Designing a minibinder against the edge of CcmA

A phenylalanine sits on an exposed strand of CcmA, a Bacteroidota protein involved in cell shape determination. It offers a partner both an aromatic ring to lean on and a backbone to pair with.

Target sequence: MAKEVVANTGAMYNALTNGSKIVGKIFADSDFRIDGDVEGTITCNGKVVIGQKGFLKGSISCVNAEIVGTVEGDIVVTETLSLRSTAVIKGEVKTKVLMVEPNAVFNGTCSMKEDELSLSASE

Starting minibinder, 69 residues: SSSLYLEIGNYEFEMRDGKMIARSPNGVVDLNEYLKKHGIKFKSERDRFSVFIKLVLLFLKEEEEEEEQ

The two are predicted to dock like this:
């Protein structure tokens, strides 16, 4: 008999696949996932996921973020930043809520003061 | 609705509801024509952002090769 497969389709689109690199600025109005390399800035009016193979050098400004891979630079999240167990972060973080799984690597600073949070931080 | 906008060098790229364009100092290009040129087909609705970024990278690579001639 055929095996029933329950697909978890999730709501997150995969915007940049492993093996691809963008040097520049990314602006998104919806949630998206990075499994490749980005050098520059990401601005998102939703959730950003940096997958395990994803790498960002630069900055992120978004509403929520989940980091499974690597970020070097600045992270500004107006709600929740989640660092999964494989995450590697080097730099400055500003977020309302920080969640960190065991074994995640965070080498930098974090500020959780609401007065410092803004999605338009690079003016 | 969902959209994705990229600034790379002197180029701007925008995808909104399946429309994909590139803007450069030399004008505006319809990236749907690049789909046809490179034989790239959507596999599903969830691949649209990945296809868009692939088209952007192919477009930039071809622009770089023309400048080197």
């Amino acid at each position: 008999m055929a095996k029933e497969v329950v697909a978890n389709t999730g709501a997150m689109y995969n915007a940049l696949t492993n093996g691809s690199k963008i040097v520049g600025k990314i602006f998104a109005d919806s949630d998206f996932r990075i499994d490749g390399d980005v050098e520059g800035t990401i601005t998102c009016n939703g959730k950003v996921v940096i997958g395990q193979k994803g790498f960002l050098k630069g900055s992120i400004s978004c509403v929520n973020a989940e980091i499974v891979g690597t970020v070097e630079g600045d992270i500004v999240v107006t709600e929740t930043l989640s660092l999964r167990s494989t995450a590697v972060i080097k730099g400055e973080v500003k977020t309302k809520v920080l969640m960190v799984e065991p074994n995640a690597v965070f080498n930098g600073t974090c500020s959780m003061k609401e007065d410092e949070l803004s999605l338009s931080a690079s003016e | 609705s969902s959209s994705l906008y990229l600034e790379i060098g002197n180029y701007e790229f925008e995808m909104r509801d399946g429309k994909m364009i590139a803007r450069s100092p030399n004008g505006v290009v319809d990236l749907n024509e690049y789909l046809k040129k490179h034989g790239i087909k959507f596999k599903s609705e969830r691949d649209r952002f990945s296809v868009f970024i692939k088209l952007v990278l192919l477009f930039l690579k071809e622009e770089e090769e023309e400048e080197e001639q």

All structures here are computed, and every effect on binding is a judgment drawn from a modelled interface rather than a measurement.

That phenylalanine is F27. The binder's first strand runs alongside it, with S3, Y5 and E7 forming backbone hydrogen bonds to target D29, F27 and K25, respectively. The alternating binder residues L4, L6 and I8 rest against target A28, I26 and I22. From the binder's second helix, F49 meets target Y13 and A15, S50 hydrogen bonds to the backbone of target N14, and I53 covers target A15, L16 and I22.

Trial 1. What does I53V do in the binder's second helix?

Prediction: It ranks about level with the starting design. Valine is a carbon shorter than isoleucine, so it leaves target A15 and only grazes L16 and I22. The looser fit seems tolerated, but the change is not kept.

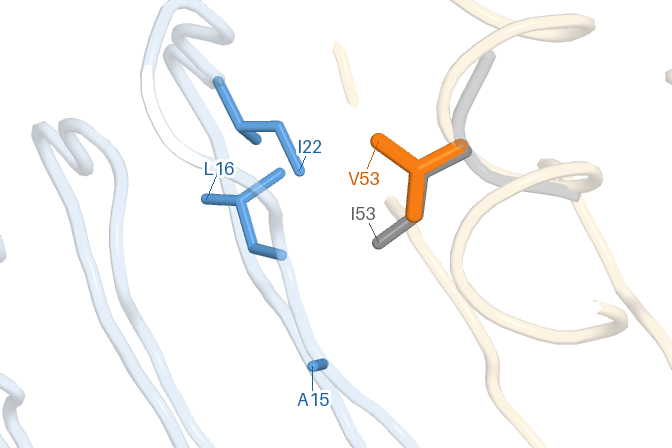
I53V beside target A15, L16 and I22, with the old side chain gray, the new one orange and target residues blue. In every panel, a dashed line is a polar contact in that particular model; the text counts only contacts that most of the models share.

Trial 2. How does R46A, in a binder loop, fare?

Prediction: The ranking hardly moves. Arginine only brushes target Y13, and alanine has no lasting contact. Binder D47 now settles against target N14 and hydrogen bonds to its backbone, without a net benefit, so R46 stays.

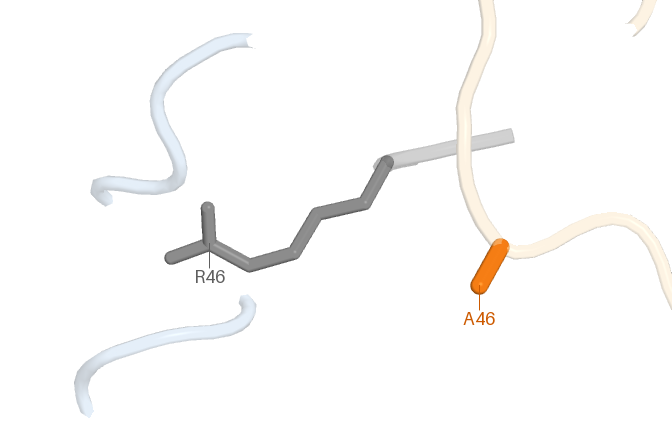
R46A, with the old binder laid onto the new pose and no target residue close enough to draw.

Trial 3. What happens with I8H, in the binder's first strand?

Prediction: This design ranks lower and is dropped. Histidine still touches target I22 and adds both packing and a hydrogen bond to the backbone at V23. However, the pose shifts, separating binder F49 from target A15 and binder I53 from target I22. A polar ring may suit this hydrophobic spot less well than isoleucine, with its local gains paid for along the helix.

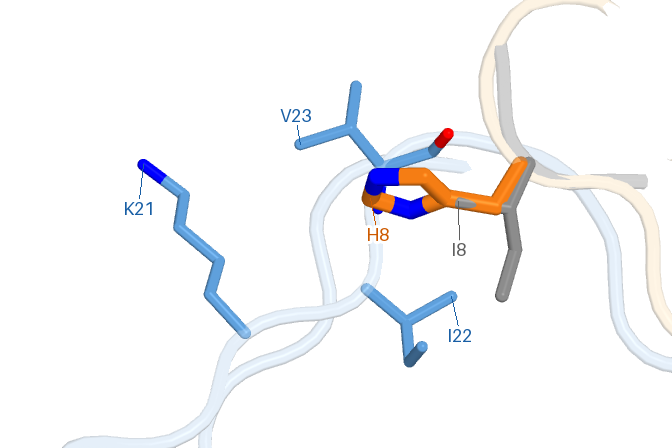
I8H near target K21, I22 and V23, with the old binder laid onto the new pose.

Trial 4. Where does F49S, in the second helix, leave the design?

Prediction: It ranks about where it began. Small, polar serine gives up the ring's contacts with target Y13 and A15, and binder I53 loses target I22. The ring apparently contributes little overall. The starting design remains the best design so far.

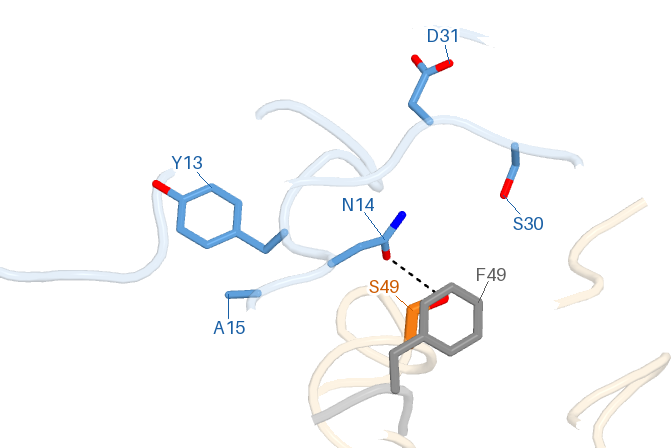
F49S with target Y13, N14, A15, S30 and D31.

Trial 5. Does Y5F, which removes a hydroxyl from the first strand, matter?

Prediction: The two designs rank alike. Either ring lies against target F27, and the backbone pairing persists. The hydroxyl therefore looks dispensable, though its removal is not carried forward.

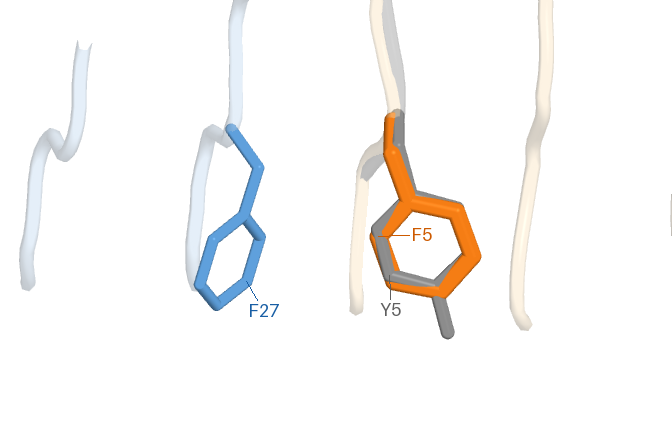
Y5F beside target F27.

Trial 6. What about R16K, in the binder's second strand?

Prediction: There is no real change in rank. Both side chains are positive and neither holds a steady contact with the target, which probably explains the indifference. The binder keeps R16.

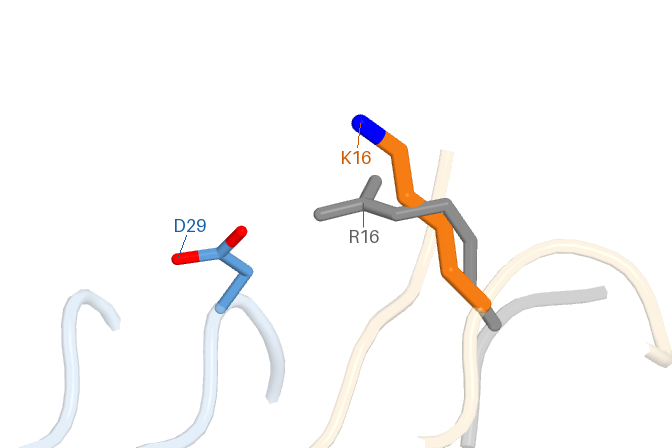
R16K with target D29.

Trial 7. Back in the loop, what comes of R46S?

Prediction: It ranks on a par with the best design so far and is set aside. The faint contact with target Y13 disappears, and the serine hydroxyl finds no stable partner on the target.

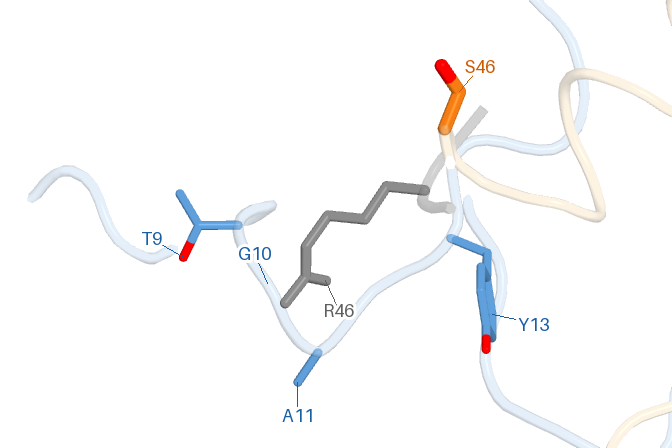
R46S near target T9, G10, A11 and Y13.

Trial 8. How does R46V, a branched hydrophobic choice at that position, compare?

Prediction: The ranking again holds steady. Valine makes no sustained contact where arginine skims target Y13, and binder F49 slips off target A15. Neither loss appears important, and the change is not adopted.

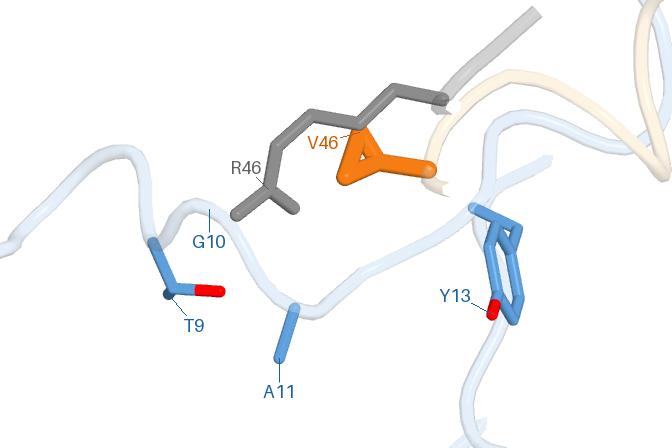
R46V near target T9, G10, A11 and Y13.

Trial 9. And what of the longer side chain of R46L?

Prediction: It too ranks about the same, leaving the starting design in place. Leucine does not engage the target. Binder D47 gains contact with target Y13, while binder F49 trades target A15 for S30. With alanine, serine, valine and leucine all matching arginine, the side chain at 46 seems to matter little.

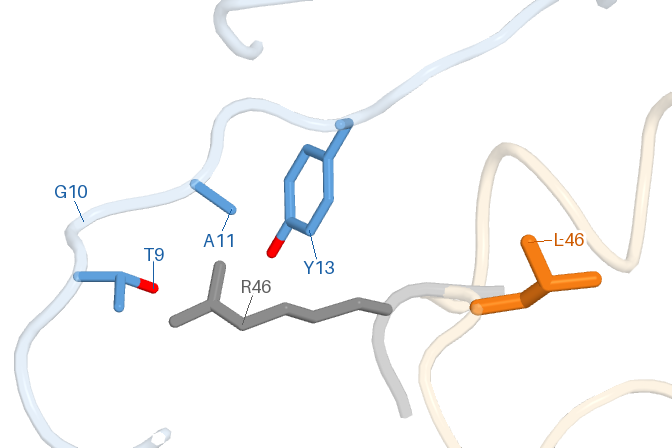
R46L near target T9, G10, A11 and Y13.

Trial 10. What does Y5R, putting a positive charge on the first strand, do?

Prediction: It ranks higher and becomes the best design so far. Like tyrosine, arginine pairs with the backbone of target F27 and lies against that residue, so these contacts do not explain the gain. A flexible, positive side chain can interact favorably with an aromatic face, and the target also carries the acidic D29 nearby. Either could contribute, though no salt bridge is seen.

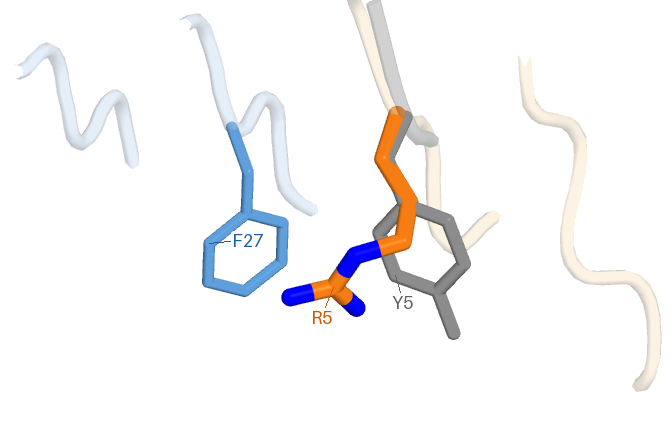
Y5R beside target F27.

Trial 11. With arginine carried forward, what follows from R5P?

Prediction: The design ranks far lower, and R5 stays. No reliable pose emerges, so proline's contacts cannot be described. Arginine pairs with target F27 through its backbone, whereas proline lacks an amide hydrogen and restricts backbone shape. The likely cause is disruption of the strand pairing.

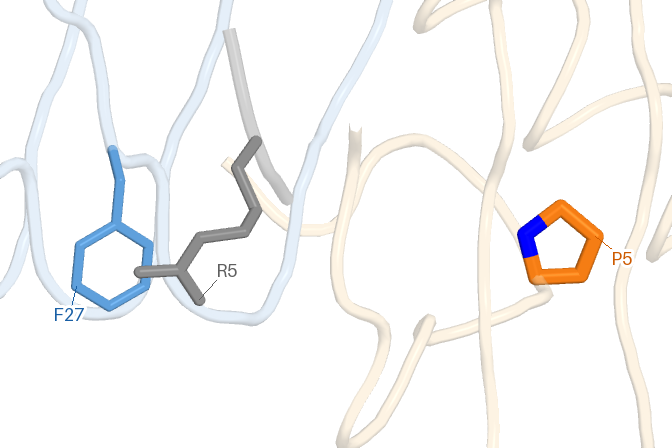
R5P beside target F27, with the variant laid onto the earlier design's pose.

Trial 12. Further along the strand, how does E7Y turn out?

Prediction: It ranks lower than the best design so far and is discarded. In this background, glutamate pairs with the backbone of target K25 and touches both K25 and F27. Tyrosine preserves all of that. What it removes is a negative charge beside the target's lysine, a plausible source of the decline.

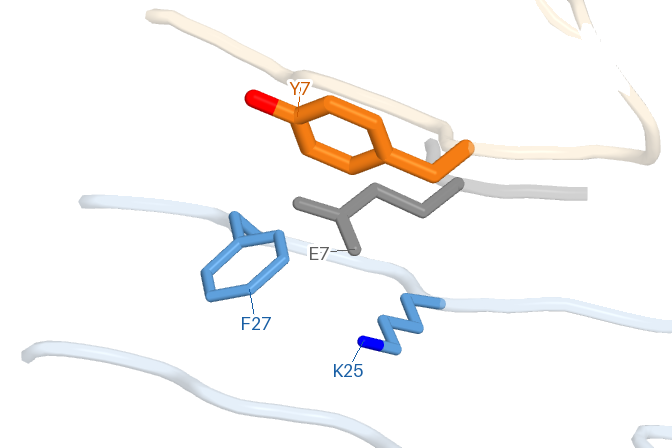
E7Y with target K25 and F27.

Trial 13. What if E7K reverses the charge there?

Prediction: A lower rank results, so E7 is retained. The backbone pairing with target K25 and the packing against K25 and F27 again survive. Lysine could repel K25, but since neutral tyrosine also falls short, losing glutamate's charge is the simpler inference for both.

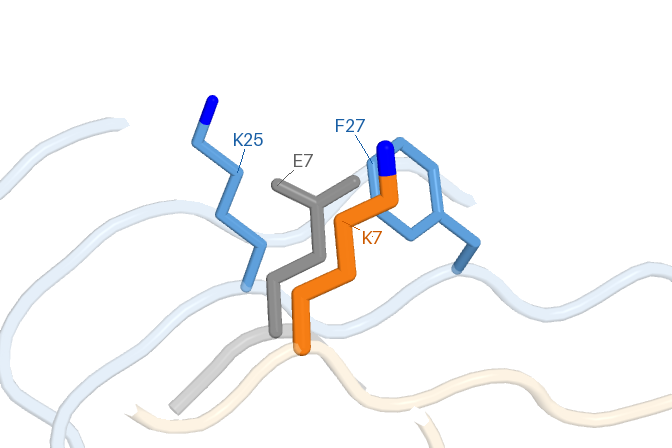
E7K with target K25 and F27.

Trial 14. What is the effect of F49G, which removes a side chain from the second helix?

Prediction: This variant ranks higher and is carried forward with R5. Before the change, F49 rests on target A15 and F32. Glycine only skims M12, Y13 and N14, but neighboring binder S50 gains backbone pairing with target Y13 and hydrogen bonds to the backbones of Y13 and A15.

Glycine may let the target's chain settle closer to the helix. Serine brings no gain at 49, so losing the ring may not be enough: even a small side chain could be in the way. That comparison is uncertain, because F49S is tested without R5.

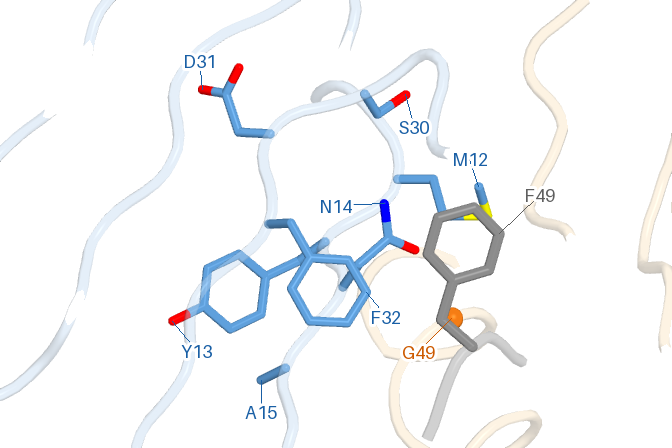
F49G with target M12, Y13, N14, A15, S30, D31 and F32.

Trial 15. Next door in the helix, how does S50R fare?

Prediction: It ranks roughly even with the best design so far and is not kept. Arginine maintains the backbone pairing with target Y13 but lacks serine's additional hydrogen bonds to Y13 and A15. This suggests that the main chain at 50 matters more than the hydroxyl.

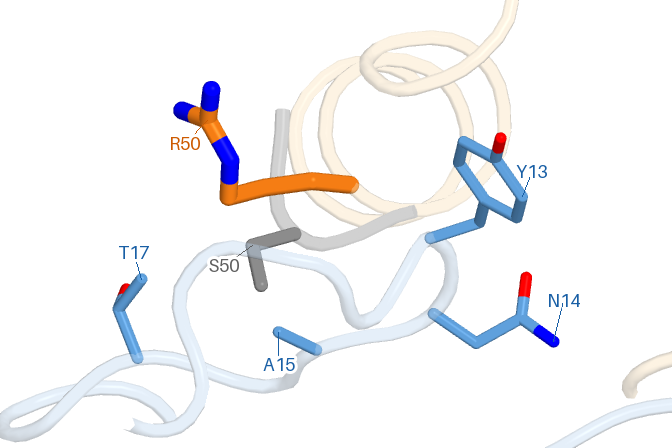
S50R with target Y13, N14, A15 and T17.

Trial 16. Does R5K, exchanging positive side chains on the first strand, make a difference?

Prediction: Lysine ranks about the same as arginine, which stays. Both pair with the backbone of target F27 and lean against it. The advantage over tyrosine and phenylalanine thus seems to come from something they share, such as charge or flexible length.

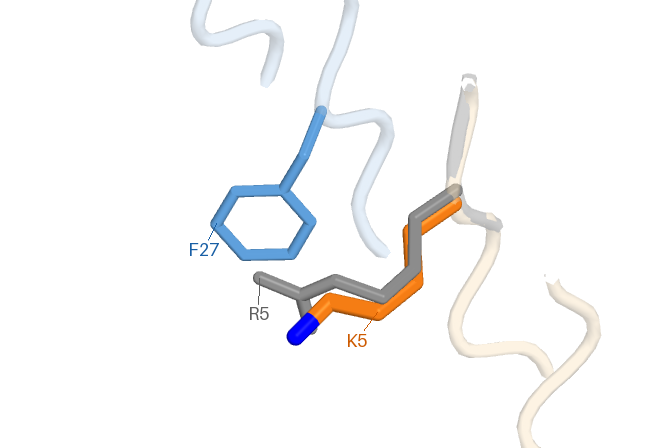
R5K beside target F27.

The overall best design carries Y5R and F49G. It ranks far higher than the start, and its interface is predicted with confidence.

Final sequence: SSSLRLEIGNYEFEMRDGKMIARSPNGVVDLNEYLKKHGIKFKSERDRGSVFIKLVLLFLKEEEEEEEQ

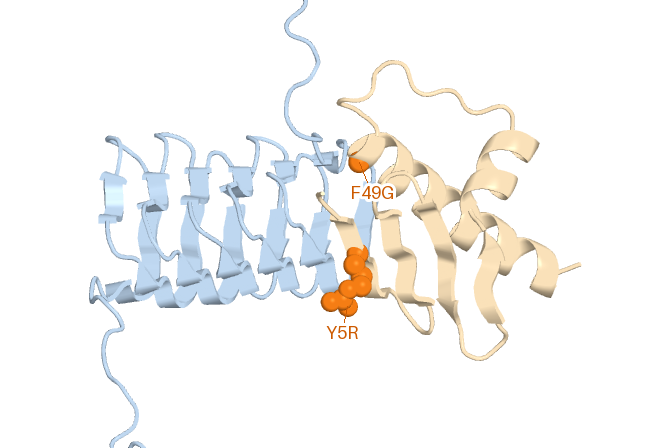
The final complex, with the target pale blue, the binder pale orange and the changes Y5R and F49G marked by orange spheres.

Against this target, the predictions favor an unbroken strand, with the backbones of binder positions 3, 5 and 7 paired to target D29, F27 and K25. They prefer arginine or lysine at 5 and glutamate at 7. Hydrophobic side chains fill the alternating positions: binder L4 against target A28 and F32, L6 against I26, and I8 against I22. Of these, only position 8 is tested.

Beside the strand, the predictions favor glycine at binder position 49, with the backbones of 46 and 50 bonding to target Y13. The side chains at 46 and 50 look adaptable, although 46 is varied only in the starting background. Binder M15 against target M12 and binder I53 against target A15 and F32 complete the hydrophobic surface. The changes to avoid, for predicted binding, are histidine at 8, tyrosine or lysine at 7 and, above all, proline at 5 in the middle of the pairing strand.